A tryptophan sits on a strand of our target, a glycosyltransferase family 1 protein from Glycomyces, offering a broad aromatic ring and a backbone open to hydrogen bonding. Beside it runs a helix dotted with alanines and glutamates. This is the surface our nanobody faces.

Here is the target: MTVLFVAPKSAWRRALAAETRAAADAGHRVRLLAEEHPDWELTPLDERVEVAWTGASEIRAPEPTFVAIVLRRIPLAILRRLGRGPLRGLPSWWRRTVLGPITRRRWPQTQALREAHRRAAVEAVLAEGDFDWLVLHEPQAVELSAAALPALLEARPDLVTTFSFETRAEAARA

And here is the starting nanobody: EVQLVESGGGLVQAGGSLRLSCVASGITLSTFYNAWYRQPPGNERDWVATISKRYAVYADSVKGRFTVSRDNAKNTLYLQMNSLEPEDTATYYCWDSSKAIWGQGTLVTVSS

Folding the sequences together gives this model.
């Protein structure tokens, strides 16, 4: 069978690596939608797993050049040069007082862009339909697939849909 | 080396059309999906369209005007942009999901 794992935030990387390996060991073709994260080096995915990365972690609301240079780089460089004794707190004060509100105002935009990106990735892999077994490995996978999932299940009533992968031997013992 | 190279950008009047190309070298385009994004001047990178083997999805702002396509023999991703509006002015990037890489971008300017 072809097993598609959907993990758009990849929150449980150890479990994901173990389950995808188990599916590959069972002779399935394994496809995975995942998100980039440094900790994948600690729990590397099996080479047999066909991975598509969401790219959402690379999406950032860019600071306008004026803000990045005039409000961040130049002032912090000046304040760090002056920062000794009683003035040591000025860089932290500047970040909190001036940069903080700008960052907070833009954070919802960054999160909305990342969420839209993850949703588009999930919809694309579901619409392709190159799988016989769908593993929605985290709550975000269910949330982001909610619009497409009812039509998919109606069109493919024999599609296996689970929240985790278990081998037949392990499933039989349950 | 592995890279994606966009081309076909330029200056066009409103209502005009352009066709963007993205040639992959050093890799085969993803077996999952590829996508187009755009970054308007001074703004964030926005998703434009996604294509997989059998499916294409578009952002609401471009639906009906843009068409994404893929030629596996030429290892090339395309974006046909029709009925261009000044709001479509941006640098357009292609994306490969398997390698998690972006192209360098191609500038599209739509004048009134």
């Amino acid at each position: 069978m072809t097993v598609l794992f959907v993990a758009p935030k990849s929150a449980w990387r150890r479990a994901l690596a173990a389950e995808t390996r188990a599916a590959a060991d069972a002779g399935h073709r394994v496809r995975l939608l995942a998100e980039e994260h440094p900790d994948w080096e600690l729990t590397p995915l099996d080479e047999r797993v066909e991975v598509a990365w969401t790219g959402a972690s690379e999406i950032r609301a860019p600071e306008p050049t004026f803000v990045a240079i005039v409000l961040r780089r130049i002032p912090l460089a000046i304040l760090r040069r002056l920062g000794r004794g009683p003035l040591r707190g000025l860089p932290s004060w500047w970040r909190r007082t001036v940069l903080g509100p700008i960052t907070r105002r833009r954070w919802p935009q960054t999160q909305a862009l990342r969420e839209a990106h993850r949703r588009a990735a999930v919809e694309a892999v579901l619409a392709e339909g190159d799988f016989d077994w769908l593993v929605l490995h985290e709550p975000q996978a269910v949330e982001l697939s909610a619009a497409a999932l009812p039509a998919l299940l109606e069109a493919r009533p024999d599609l296996v849909t689970t929240f985790s992968f278990e081998t037949r031997a392990e499933a039989a013992r349950a | 080396e592995v890279q994606l190279v966009e081309s076909g950008g330029g200056l066009v009047q409103a209502g005009g059309s352009l066709r963007l190309s993205c040639v992959a070298s050093g890799i085969t385009l993803s077996t999952f999906y590829n996508a187009w994004y755009r970054q308007p001047p001074g703004n964030e990178r926005d998703w434009v369209a996604t294509i997989s083997k059998r499916y294409a999805v578009y952002a609401d702002s471009v639906k009906g005007r843009f068409t994404v396509s893929r030629d596996n023999a030429k290892n090339t991703l395309y974006l046909q942009m029709n009925s261009l509006e000044p709001e479509d002015t941006a640098t357009y990037y292609c994306w490969d999901s398997s390698k998690a890489i972006w192209g360098q971008g191609t500038l599209v300017t739509v004048s009134s």

Numbering is sequential along each chain, with no antibody scheme, and our tryptophan is the target's W53. Each variant is built on the best design so far, the incumbent, and judged against it. All structures and effects on binding are computed, and none has been tested experimentally.

## Asparagine at 31

We begin in CDR1 with T31→N, and predicted affinity is lower. The threonine's backbone hydrogen-bonds to the target's R31. With asparagine, the nanobody cannot be placed reliably, so we have no new contacts to explain the loss.

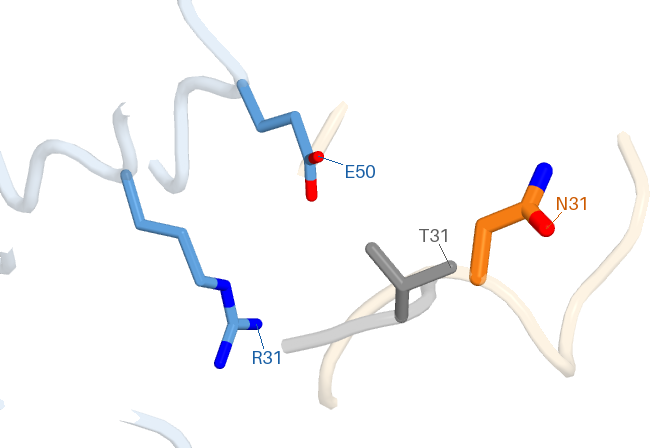
T31→N beside the target's R31 and E50, with the old side chain gray, the new one orange and target residues blue. The close-ups each come from a single predicted structure, whose polar contacts are dashed; the text counts only contacts that most of the models share.

## Glutamate at 33

Y33→E, in the same loop, underperforms in silico. The tyrosine spans strand and helix, bonding to the backbone of the target's W53 while resting on A121 and A124. The variant's pose is uncertain, but a charged carboxylate is plausibly a poor neighbor for those alanines.

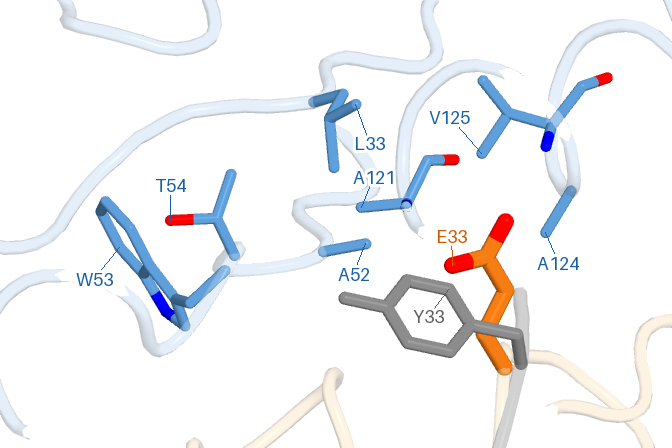
Y33→E laid onto the incumbent's pose, near the target's W53, A121 and A124.

## Glycine at 52

In CDR2, S52→G gives a predicted loss. Serine lies against the target's E128, and with glycine no dependable pose emerges. Removing the side chain may cost that contact or loosen the loop.

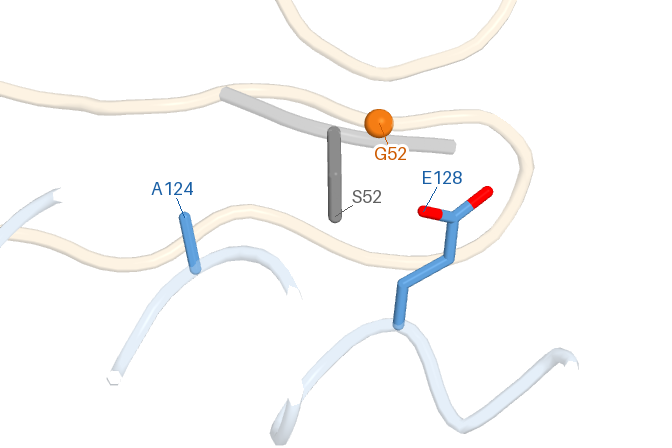
S52→G beside the target's A124 and E128.

## Serine at 31, arginine at 99

T31→S + K99→R leaves predicted affinity about the same. Serine only grazes the target's R31 and E50, without the earlier backbone bond. In CDR3, lysine has no lasting partner, and arginine merely brushes the target's W53. The binder's Y33 also picks up the target's A52. These small shifts may offset one another, and the starting design remains the incumbent.

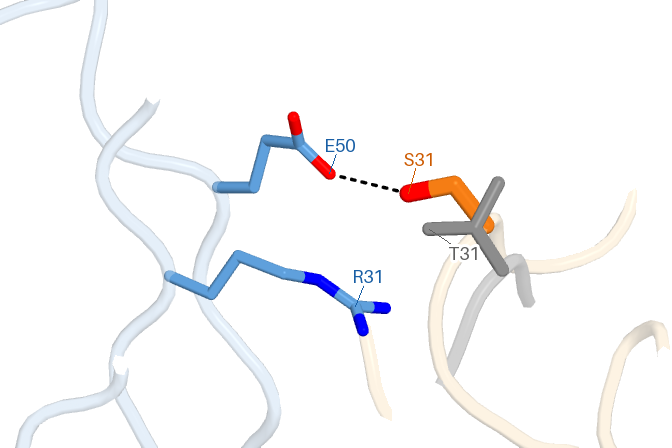
T31→S beside the target's R31 and E50.

## Proline at 55, glycine at 98

With Y55→P + S98→G, predicted affinity is lower. In the incumbent, Y55 of CDR2 leans on the target's A127, and S98 of CDR3 skims the target's V51 and W53. Proline restricts a backbone and glycine frees it, so either could disturb its loop. With the mutations paired and the pose unresolved, we cannot tell which matters.

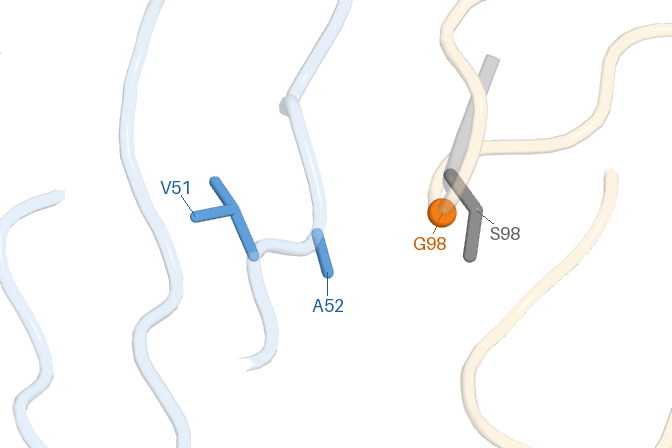
S98→G beside the target's V51 and A52.

## Threonine at 97

S97→T adds just a methyl group to CDR3, and the predicted loss is large. Serine sits against the target's A52 and pairs backbone to backbone with W53. The variant has no trustworthy pose. My reading is that such a close approach leaves little room for a larger side chain.

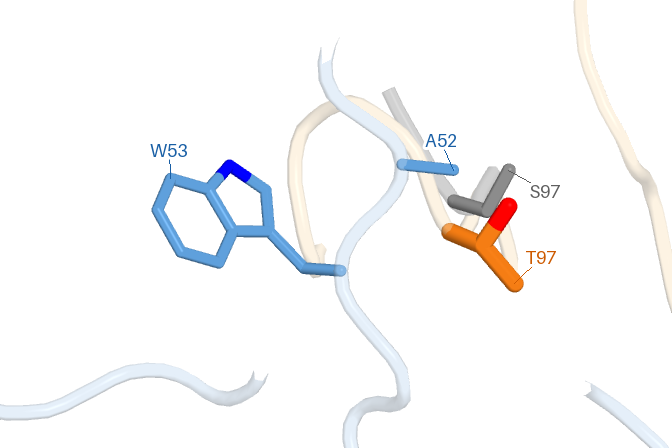
S97→T laid onto the incumbent's pose, beside the target's A52 and W53.

## Isoleucine at 54

Back in CDR2, R54→I underperforms in silico. Arginine makes only glancing contact with the target's E128 and G129, and the variant's placement is unclear. So little contact hardly explains the result, though a positive charge may be useful near that glutamate.

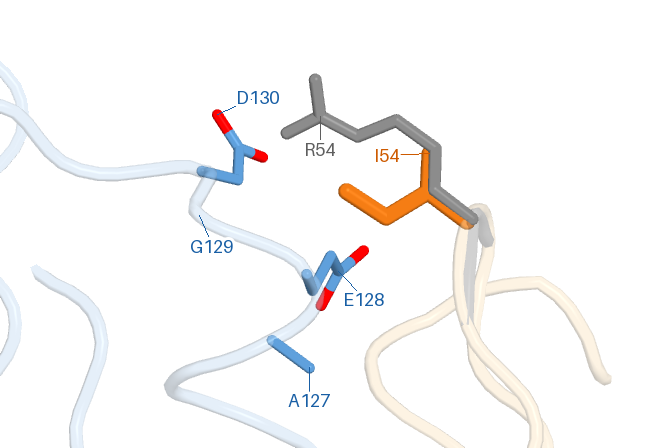
R54→I laid onto the incumbent's pose, near the target's E128, G129 and D130.

## Isoleucine at 55

Next door, Y55→I brings a large predicted gain. Where tyrosine rests on the target's A127, isoleucine lies across E123, A124 and A127. The backbones of the binder's K53 and R54 now hydrogen-bond to the target's E128, and R54 presses against it too. A compact, branched hydrocarbon suits alanine methyls, and it probably lets the loop settle closer to the helix. This variant becomes the incumbent.

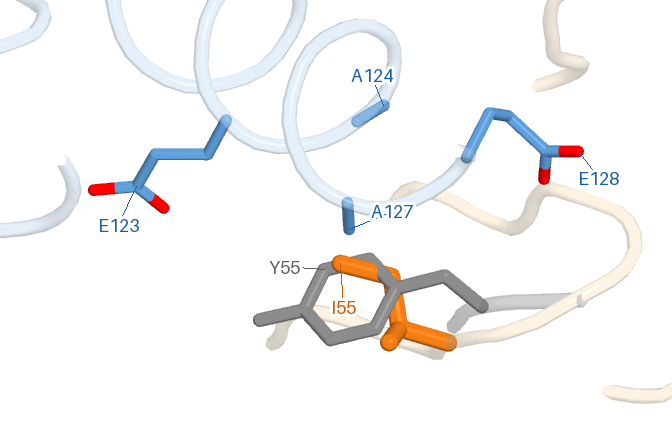
Y55→I beside the target's E123, A124, A127 and E128.

## Glycine at 32, asparagine at 97

For F32→G + S97→N, predicted affinity is far lower. The phenylalanine in CDR1 covers the target's R31, E50, V51, A52 and V125, and glycine has nothing to replace that ring. Asparagine meanwhile enlarges the residue paired with the backbone of the target's W53. No clear pose results, and either mutation could be responsible.

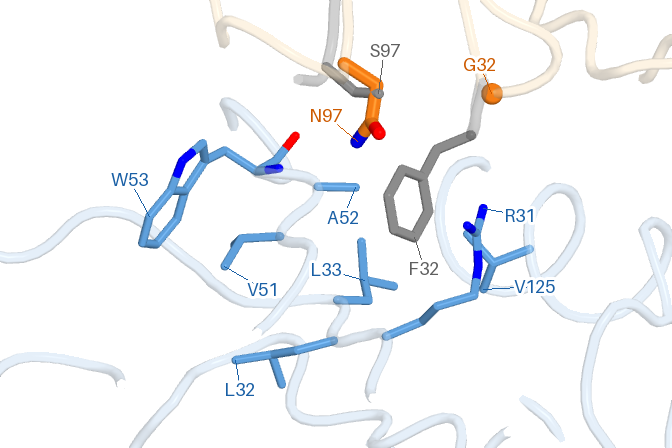
F32→G + S97→N laid onto the incumbent's pose, near the target's R31, V51, A52, W53 and V125.

## Serine at 31, tyrosine at 100

T31→S + A100→Y outperforms the incumbent in silico. In CDR3, alanine touches the target's W53, whereas tyrosine keeps that contact and reaches E36 and E58, packing against and hydrogen-bonding to both. A ring tipped with a hydroxyl suits a tryptophan flanked by carboxylates.

Serine also bonds to the target's R31, which the incumbent's threonine only brushes, and the binder's Y33 gains the target's L33. I suspect the new tyrosine, since the earlier pair containing T31→S was neutral, but no variant isolates it. We carry both mutations forward.

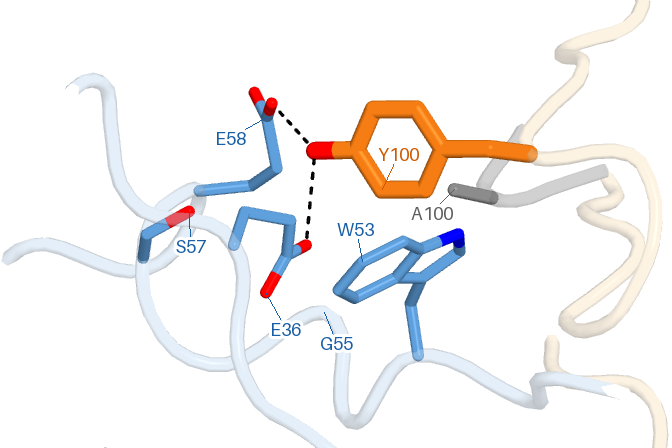
A100→Y among the target's E36, W53 and E58.

## Tyrosine at 31

S31→Y produces a large predicted loss. Serine hydrogen-bonds to the target's R31, while tyrosine leaves us without a credible pose. Together with the asparagine result, this suggests that the position prefers a small side chain.

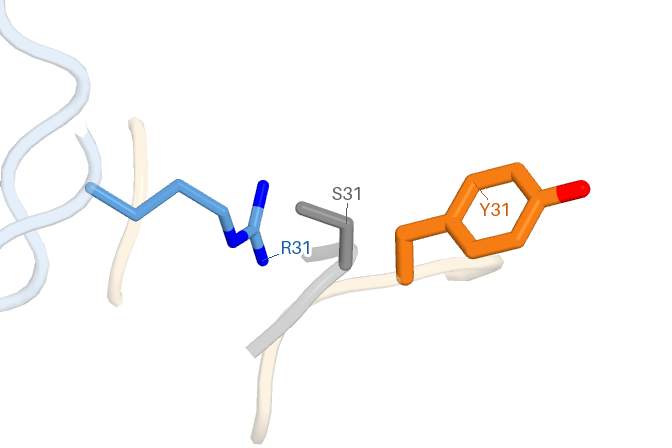
S31→Y laid onto the incumbent's pose, beside the target's R31.

## Isoleucine at 50

With T50→I in CDR2, predicted affinity is higher. Threonine scarcely reaches the target's H117, A120 and A124, while isoleucine nestles against H117, A120 and A121. Trading a hydroxyl for hydrocarbon likely fits this largely nonpolar helix face better.

Elsewhere, the binder's Y33 gains a bond to the backbone of the target's T54, and framework residue E44 meets the target's A61. In exchange, the binder's Y33 and S52 come off the target's A124, and framework residue W47 loses its bond to the target's H117. We have a new incumbent.

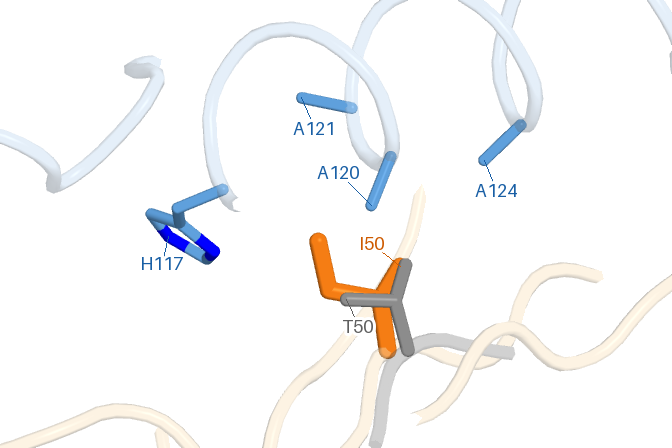
T50→I facing the target's H117, A120, A121 and A124.

## Valine at 33

Y33→V comes out as a predicted loss. Tyrosine contacts the target's L33, A121 and V125 and bonds to the backbone of W53 and T54, but valine just grazes V125. The binder's S52 shifts toward the target's A124 and loses its bond to E128, and the binder's S31 loses its bond to the target's R31. Hydrophobicity without reach is apparently not enough.

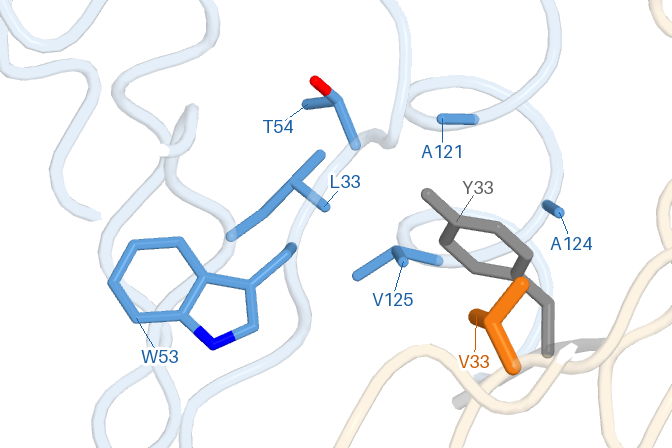
Y33→V among the target's L33, W53, T54, A121 and V125.

## Methionine at 52

S52→M underperforms by a wide margin in silico. Methionine touches more of the target, spreading over A124, V125 and E128, but gives up serine's hydrogen bond to E128. Although some contacts form elsewhere, the binder's S31 and R45 lose their bonds to the target's R31 and R60, respectively. Since glycine also fell short, I infer that a small hydroxyl side chain fits best.

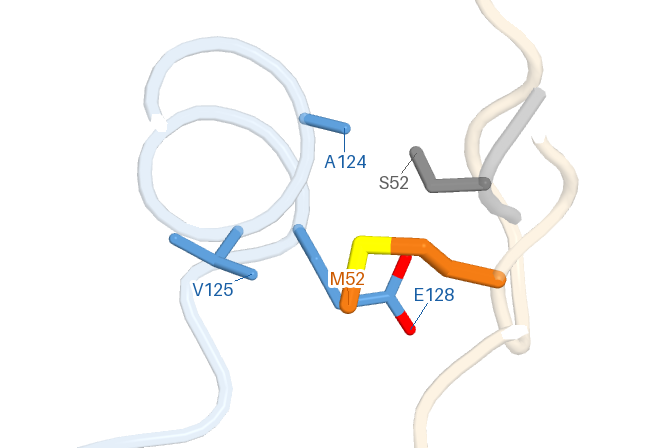
S52→M beside the target's A124, V125 and E128.

## Tyrosine at 32, arginine at 33

Predicted affinity is much lower for F32→Y + Y33→R. Both original rings lie between the target's strands and its helix, around V125. The mutations bring a hydroxyl and a positive charge to this mostly nonpolar patch, which may be costly. The pose is too uncertain to read, and we cannot separate their effects.

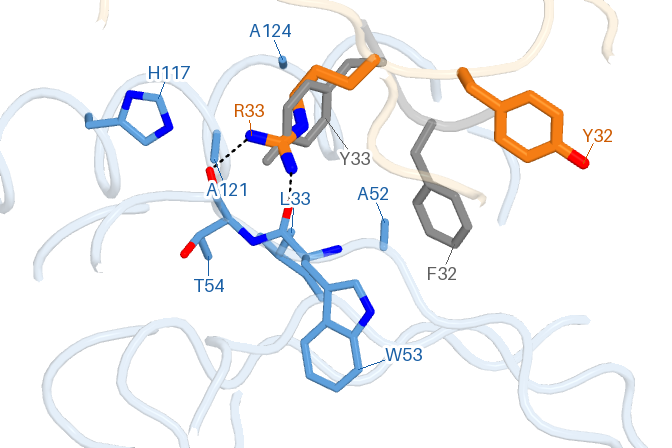
F32→Y + Y33→R near the target's L33, A52, W53, T54 and A121.

## What the predictions favor

The best design carries T31→S + T50→I + Y55→I + A100→Y. Its predicted affinity is far higher than at the start, and its interface is modeled with confidence.

Here is its sequence: EVQLVESGGGLVQAGGSLRLSCVASGITLSSFYNAWYRQPPGNERDWVAIISKRIAVYADSVKGRFTVSRDNAKNTLYLQMNSLEPEDTATYYCWDSSKYIWGQGTLVTVSS

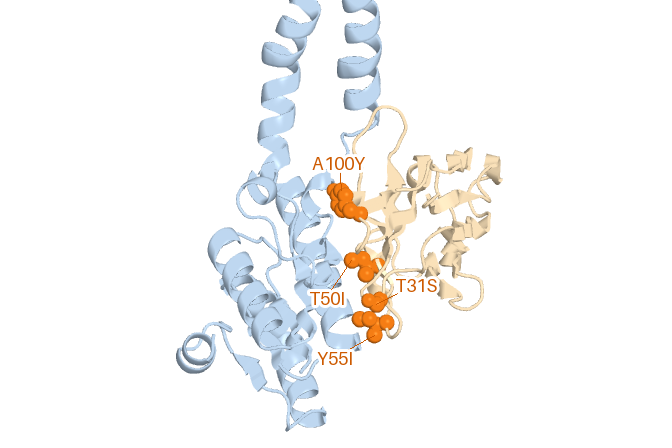
The final complex, with the target pale blue, the binder pale orange and the side chains that differ from the start as orange spheres.

So what does this target want? Along its strands, the predictions favor aromatic rings from the binder: F32 for broad packing, Y33 to reach the target's backbone, and probably Y100 beside the target's W53 and E58. They also favor small residues at binder positions 31 and 97, with serine at 97 pairing backbone to backbone.

Against the helix's alanines, they favor isoleucine at binder positions 50 and 55, while S52 and the CDR2 backbone hold the target's E128, with the binder's R54 retained alongside. The binder's Y37, N43 through W47, W95 and W102 extend the modeled interface, though no variant probes them.

The predictions argue against bulk at binder positions 31, 52 and 97, glycine at 52, isoleucine at 54, and a short or charged side chain at 33.